Q: A proline set within a helix marks the site in question on the target, a putative monooxygenase from Thermomonosporaceae. The binder is an 85-residue minibinder.

The target sequence is: MVRTVLKMRVREGCEGAFEDAWAEAAPKIRAHAGLLGQSLLREKDQPRTYMIMADWETVAHLEAFENSPVRQALSASLTPLREAAQKTILDDVGAREPAAPHGRNAQS

The starting binder is: SEEEERDDWYKYSLREILQMYRVLQRAMRKGAPPRDIRVLRRILMEMMRAEREQLIRWWFSGRLSPEQRRMLAEMFELAAREERQ

Co-folded model of the target and the binder:
Amino acid sequence: MVRTVLKMRVREGCEGAFEDAWAEAAPKIRAHAGLLGQSLLREKDQPRTYMIMADWETVAHLEAFENSPVRQALSASLTPLREAAQKTILDDVGAREPAAPHGRNAQS
Amino acid sequence: SEEEERDDWYKYSLREILQMYRVLQRAMRKGAPPRDIRVLRRILMEMMRAEREQLIRWWFSGRLSPEQRRMLAEMFELAAREERQ
């Protein structure tokens, strides 16, 4: 499993367009082979700072996505809406501990 | 395309500029606040100004799809209106 974290500072006034661009792309990204999960996050204390997190089964799946038209279209939509970006690719080097249930629809 | 693979020499590719126009259109259709629309329009104008020569070459290249040509024509018209303010 590899994880990508794309941290971006969104230009003032572009937050809605940024979120819409990701929302339009997300179902298409979900269709790519090897995607295990994805999310768009915003920092609570810095409301123009966003992160796209995605988990991929293998590096090969990630590379196939990185070269895809969906990835290129998403990048083309987001780049003009942001001031800065930093991409990090992470290996999973430890066992993941499941979070405790929060009481909603808990099933073992 | 070959031109998009060469955009190491360009600040913005044709695809990026056309996609920004689609972003602007979507925001207008969804009724985004006028302030946000002004920001998006300004960004598009900056991108078009930065790549004016590239856009002109594409316009005359004969390589545009009908949709790409229509979008670029609309963007040129928008840019002309913005310039007369």

How should I read the outcome of each replacement?

A: Every structure and binding effect here is a computed estimate that only experiment could confirm. Each candidate is built on the running best and compared with it. Initially that is the starting binder, which has no reliably predicted position on the target.

Q: The first candidate is R26V, in binder helix 1, where the arginine has no known partner. Does it favour or disfavour binding?

A: It is predicted to disfavour binding. The valine version cannot be placed reliably either, so there are no contacts to explain why.

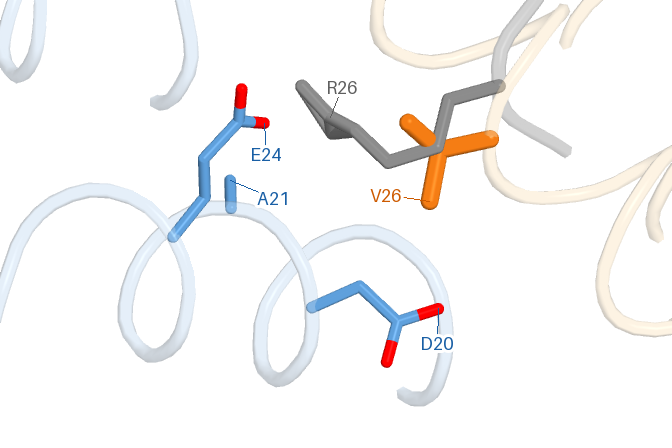
Binder replacement R26V, with the old side chain in gray, the new one in orange and target D20, A21 and E24 in blue. These views use one predicted model apiece and draw its polar contacts as dashes; the discussion ignores those that don't recur across predictions.

Q: V23P/R26Y changes two helix 1 residues whose contacts are unknown. What does it do to affinity?

A: It lowers predicted affinity, and the docking stays uncertain. Proline tends to disrupt helices, which may contribute, but its effect cannot be separated from the tyrosine's.

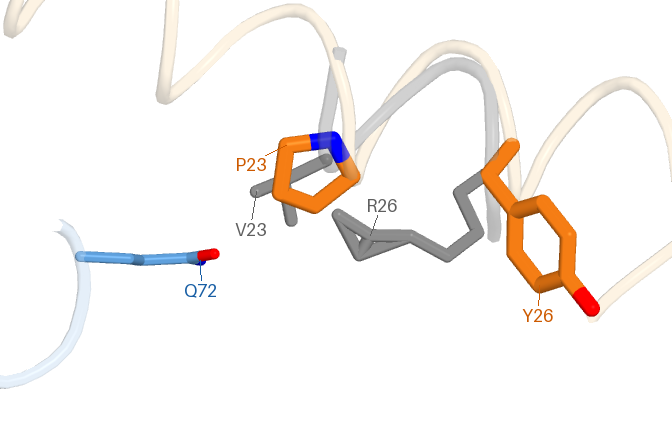
V23P/R26Y with target Q72, the old binder overlaid on the new pose.

Q: D36G removes a helix 2 aspartate, also without an assigned partner. Is it likely to harm binding?

A: Yes, it is predicted to be harmful. No dependable arrangement emerges, so I can only suggest that flexible glycine loosens the helix.

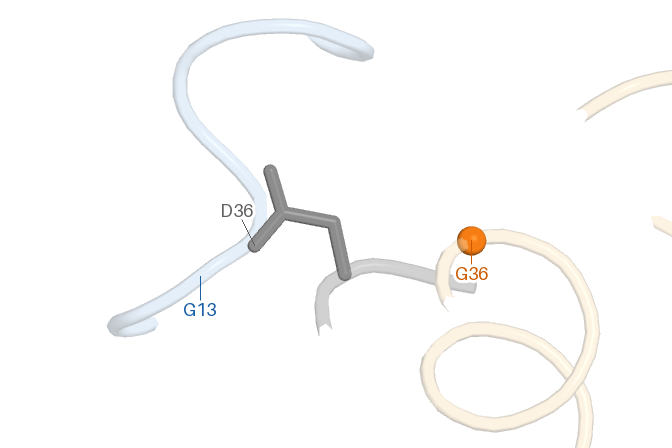
Binder replacement D36G with target G13.

Q: A quick check on M20K/R26H, both in helix 1 and with no trustworthy contacts beforehand: gain, loss, or wash?

A: A predicted loss. The binder's placement is still unresolved, and neither replacement can be singled out. The starting binder remains the running best.

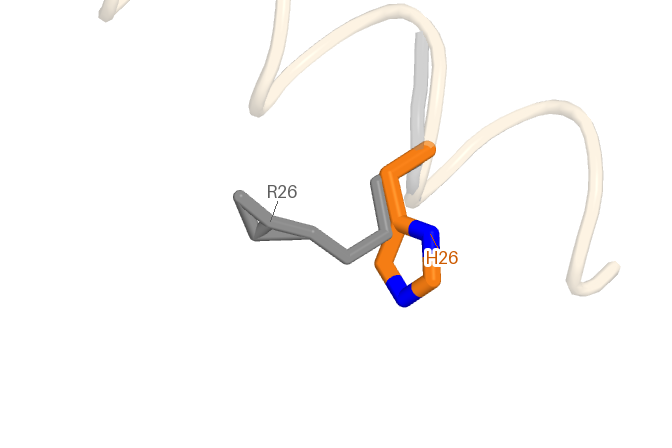
R26H, with the old binder overlaid on the new pose and no target residue near enough to draw.

Q: Q19A shortens a helix 1 glutamine whose surroundings are likewise unclear. Is this variant a weaker or stronger partner?

A: Far stronger, the prediction says, and it becomes the running best. The binder now takes a well-defined position, with its A19 against target A76. A likely reason is that a methyl group lets the two helices approach closely where the longer, polar glutamine holds them apart.

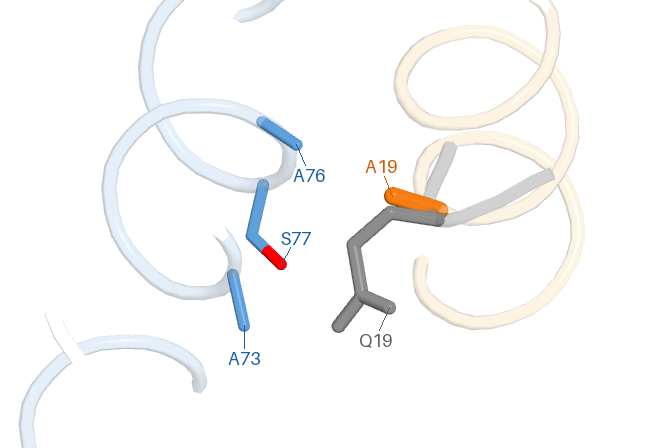
Q19A with target A73, A76 and S77.

Q: Binder D36 now rests against G13 in a target loop. True or false: D36M would cost some binding.

A: True, and the computed loss is large. The binder no longer has a reliable placement. Perhaps a long, hydrophobic side chain suits this spot poorly, since a loop glycine offers mostly polar backbone.

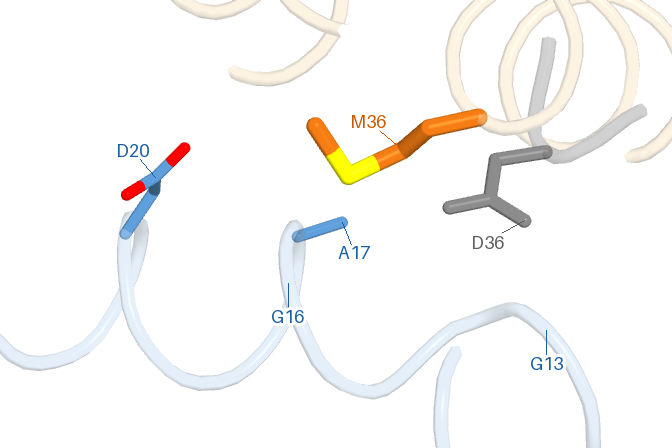
D36M with target G13, G16, A17 and D20.

Q: Binder V23, in helix 1, touches target L81. Does V23A favour or disfavour binding?

A: It favours binding in the model and joins Q19A in the running best. Binder A23 has no consistent target contact, but A19 gains one with target S77, while binder M20 loses its contact with target P80. Trimming the valine may let helix 1 settle into a better fit.

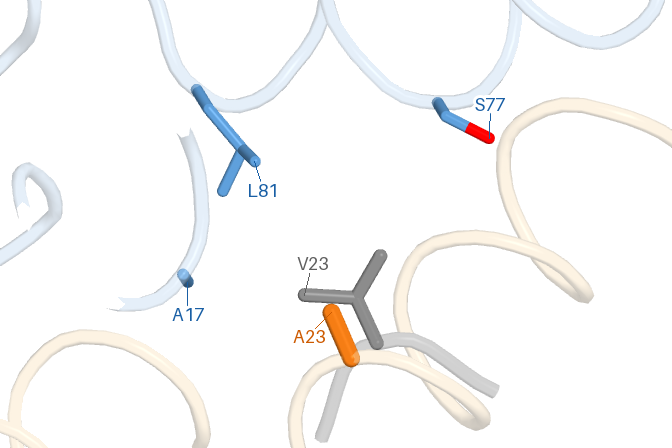
V23A with target A17, S77 and L81.

Q: Along the same helix, binder R15 lies against target Q72 and A76, and binder M20 against target L81. What does R15M/M20V do to affinity?

A: It raises predicted affinity, and both replacements are carried forward. Binder M15 keeps target Q72 and A76 and adds target A73. Binder V20 meets target P80, the helical proline, which binder E16 now touches too. Methionine plausibly suits the alanine-rich surface and compact valine the proline ring, but neither can be credited alone.

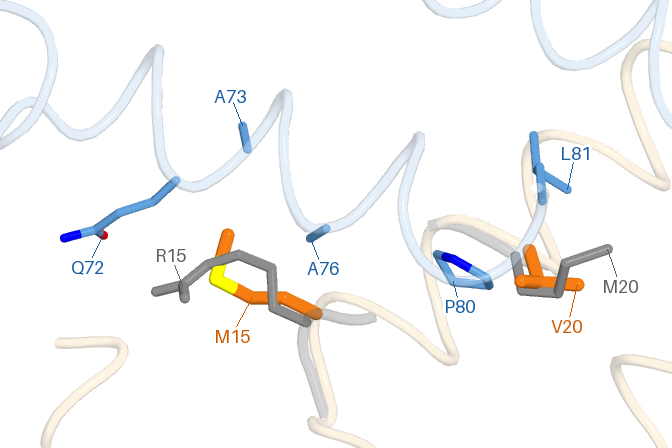
R15M/M20V with target Q72, A73, A76, P80 and L81.

Q: Binder R26 touches target D20 and forms a salt bridge with target E24, while binder D36 still meets target G13. Is R26E/D36H likely to be harmful?

A: Yes, it is predicted to be very harmful, and the docking becomes uncertain. Glutamate would bring negative charge up to two target acids, and histidine may be too bulky beside the loop. Either or both could be responsible.

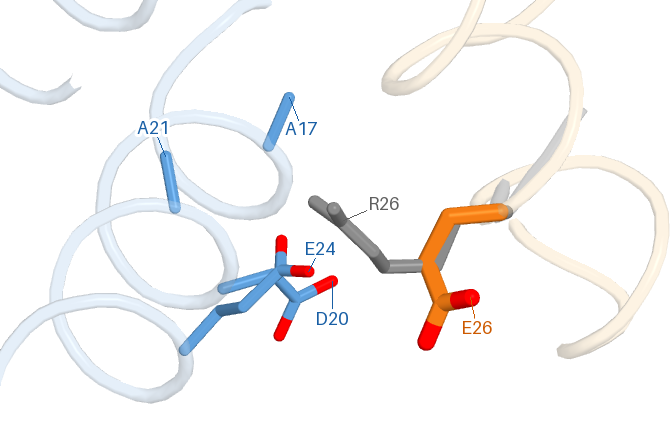
R26E overlaid on the earlier design's pose, with target A17, D20, A21 and E24.

Q: The binder's own A73, in helix 3, has no regular contact with the target. Is A73R a gain, a loss, or a wash?

A: A wash, as computed, so it is not kept. The arginine finds no lasting partner either, probably because the position lies outside the interface.

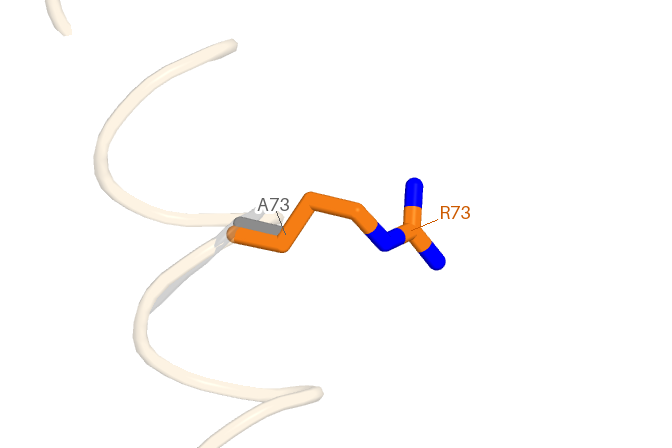
Binder replacement A73R, with no target residue close enough to show.

Q: Binder L40, in helix 2, sits against target A17. Is the L40F variant a weaker or stronger partner?

A: Much weaker, by the prediction. The binder cannot be positioned with confidence any more. Both side chains are hydrophobic, so shape is the likely issue: a rigid aromatic ring may not fit where leucine does.

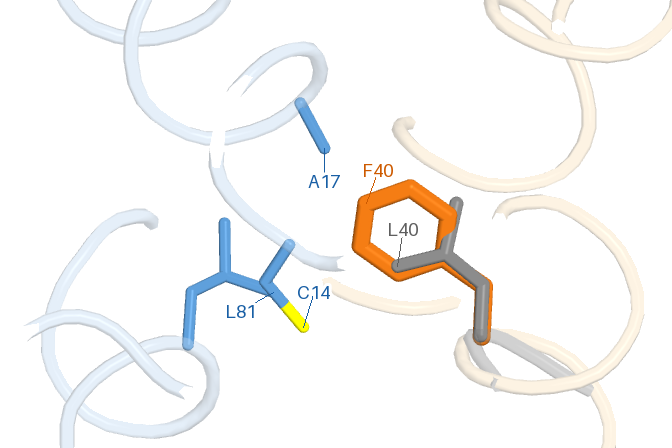
L40F superimposed on the earlier design's pose, with target C14, A17 and L81.

Q: Binder E16 leans on target A76 and P80. True or false: E16L would cost some binding.

A: True, predicted binding falls sharply. The binder shifts, its L16 meets target A21 instead, and its M15 loses target A73. Leucine may favour a different hydrophobic contact at the expense of the overall fit. Nonpolar neighbours do not necessarily call for a nonpolar side chain.

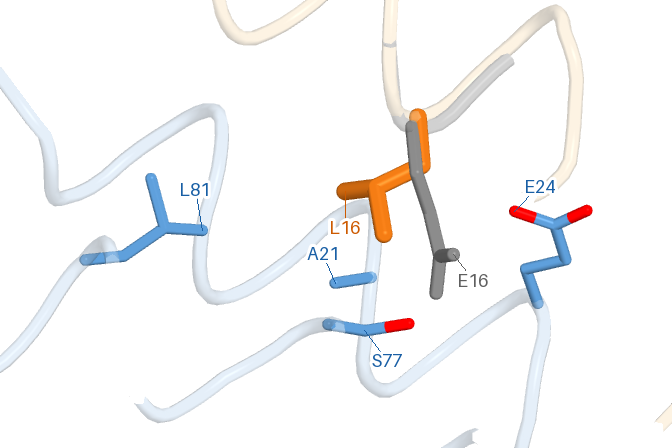
E16L with target A21, E24, S77 and L81, the old binder overlaid on the new pose.

Q: Neither R35 nor R41 in binder helix 2 consistently reaches the target. Does R35K/R41I favour or disfavour binding?

A: It does neither in the model, and the running best stands. The lysine and isoleucine also lack stable target contacts, which probably explains the indifference.

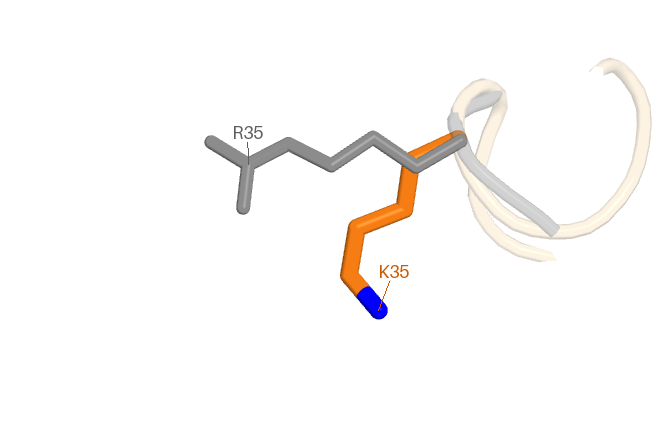
R35K, with no target residue within drawing distance.

Q: Binder A19 nestles against target S77. What does A19R do to affinity?

A: It greatly lowers predicted affinity, leaving no dependable docking. Together with the original glutamine, this suggests that there is too little room between the helices for a long side chain.

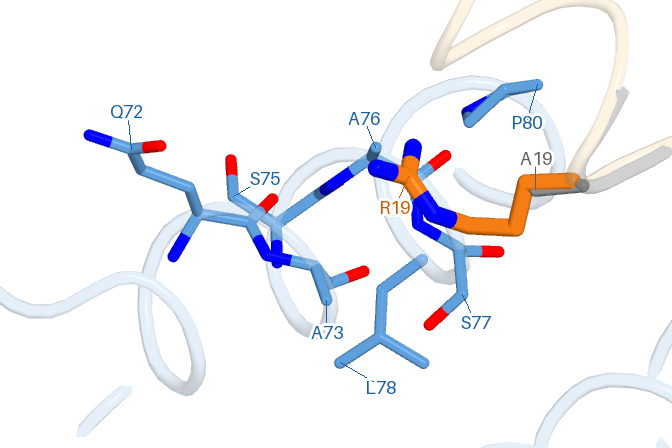
A19R laid over the earlier design's pose, with target residues including A73, A76, S77 and P80.

Q: E16Q returns to the binder glutamate beside target A76 and P80. Is it likely to be harmful?

A: No, it is expected to be neutral, and E16 stays. Glutamine keeps both contacts. Set beside the leucine result, that suggests length and a polar tip matter more here than negative charge.

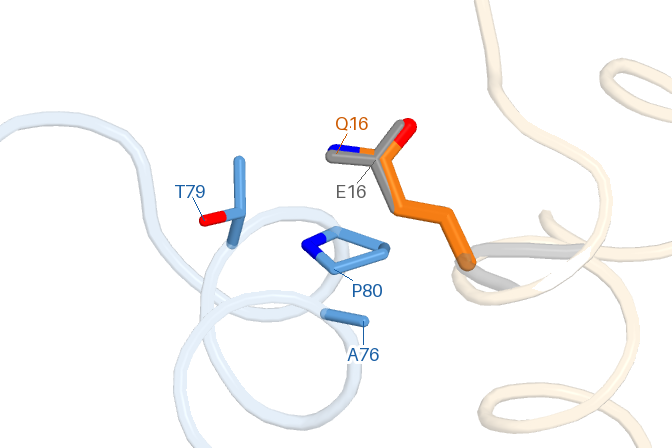
E16Q with target A76, T79 and P80.

Q: E16Q/D36S changes that same glutamate along with the binder aspartate touching target G13. Gain, loss, or wash?

A: A predicted wash, so neither is adopted. Binder Q16 holds target A76 and P80, and binder S36 hydrogen-bonds to the backbone of target G13. Binder R35 gains a salt bridge with target E12, while binder M15 loses target A73. These changes may offset one another, and a short polar residue seems acceptable at position 36.

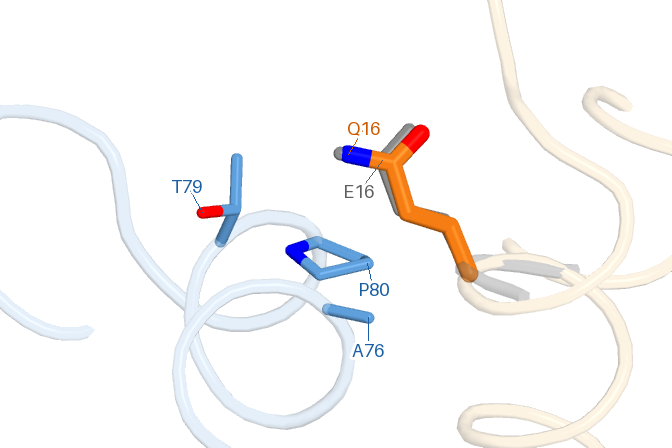
The E16Q replacement of this pair, with target A76, T79 and P80.

Q: Binder E51, in helix 2, has no persistent target partner. Is the E51N variant weaker or stronger?

A: Apparently neither, going by the prediction, and it is not retained. Asparagine makes no stable contact either, so this charge seems to matter little to the interface.

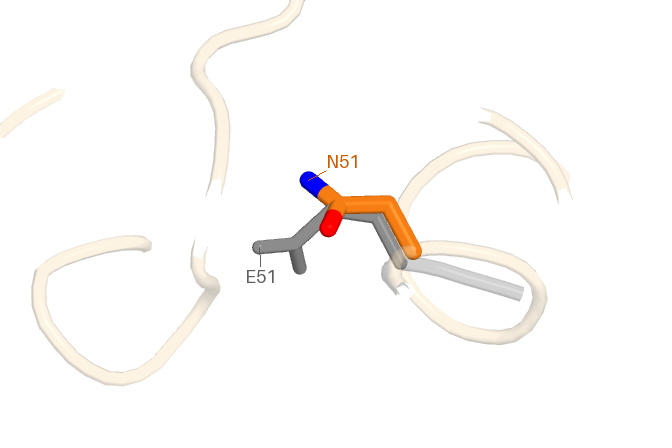
E51N, with no target residue near enough to appear.

Q: Binder F76, in helix 3, does not regularly touch the target. True or false: F76W would cost some binding.

A: False, predicted binding is retained, and the running best is unchanged. Tryptophan likewise has no lasting target contact, so its extra bulk probably lies clear of the interface.

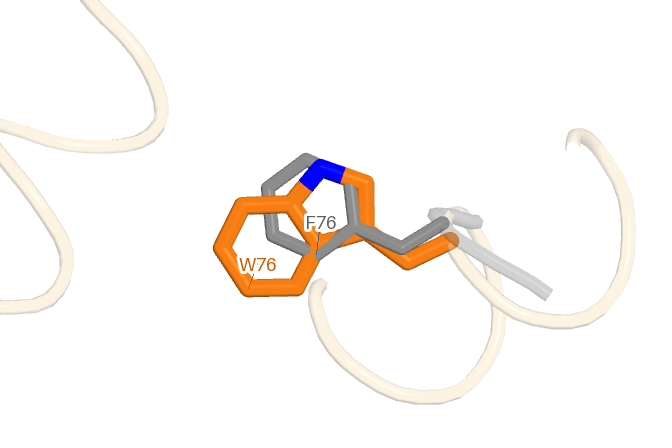
F76W, with no target residue close enough to include.

Q: Which design comes out best overall?

A: The one carrying R15M/Q19A/M20V/V23A. It is predicted to bind far better than the starting binder, with a confidently modelled interface.

Its sequence is: SEEEERDDWYKYSLMEILAVYRALQRAMRKGAPPRDIRVLRRILMEMMRAEREQLIRWWFSGRLSPEQRRMLAEMFELAAREERQ

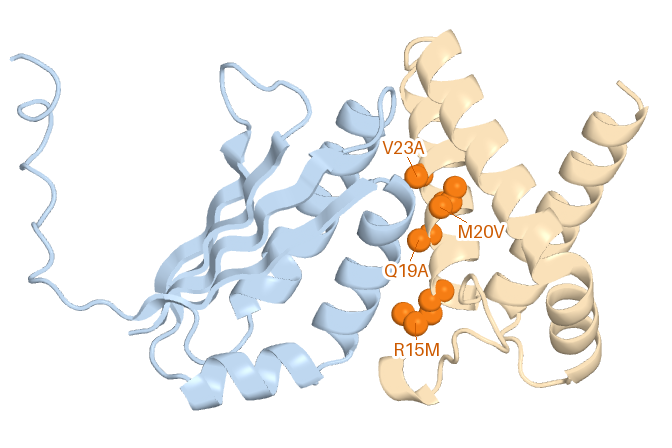
The whole final complex, with the target in pale blue, the binder in pale orange and the side chains that differ from the start as orange spheres.

Q: What does this target want from a binder?

A: The predictions favour a close fit of binder helix 1 against the target helix spanning Q72 to L81. Small side chains matter most clearly: alanine at binder position 19, beside target S77, and alanine at 23. Binder M15 over target Q72, A73 and A76 and binder V20 on target P80 are favoured as a pair. Binder position 16 takes glutamate or glutamine against target A76 and P80.

Further along, the modelled interface pairs positive binder residues with target acids, R26 with E24 and K30 with D20. Every candidate replacing R26 fares worse, though only R26V changes it alone, and K30 is untested.

On binder helix 2, the predictions favour a short polar residue at 36, beside target G13, and leucine at 40, against target A17. Binder I43 and M47 touch target R11 and P80 respectively, but their preferences are unexplored. The replacements tried at binder positions 35, 41, 51, 73 and 76 make little computed difference.

What the predictions advise against in the binder is a long side chain at 19, leucine at 16, phenylalanine at 40, glycine or methionine at 36 and, less certainly, giving up the arginine at 26.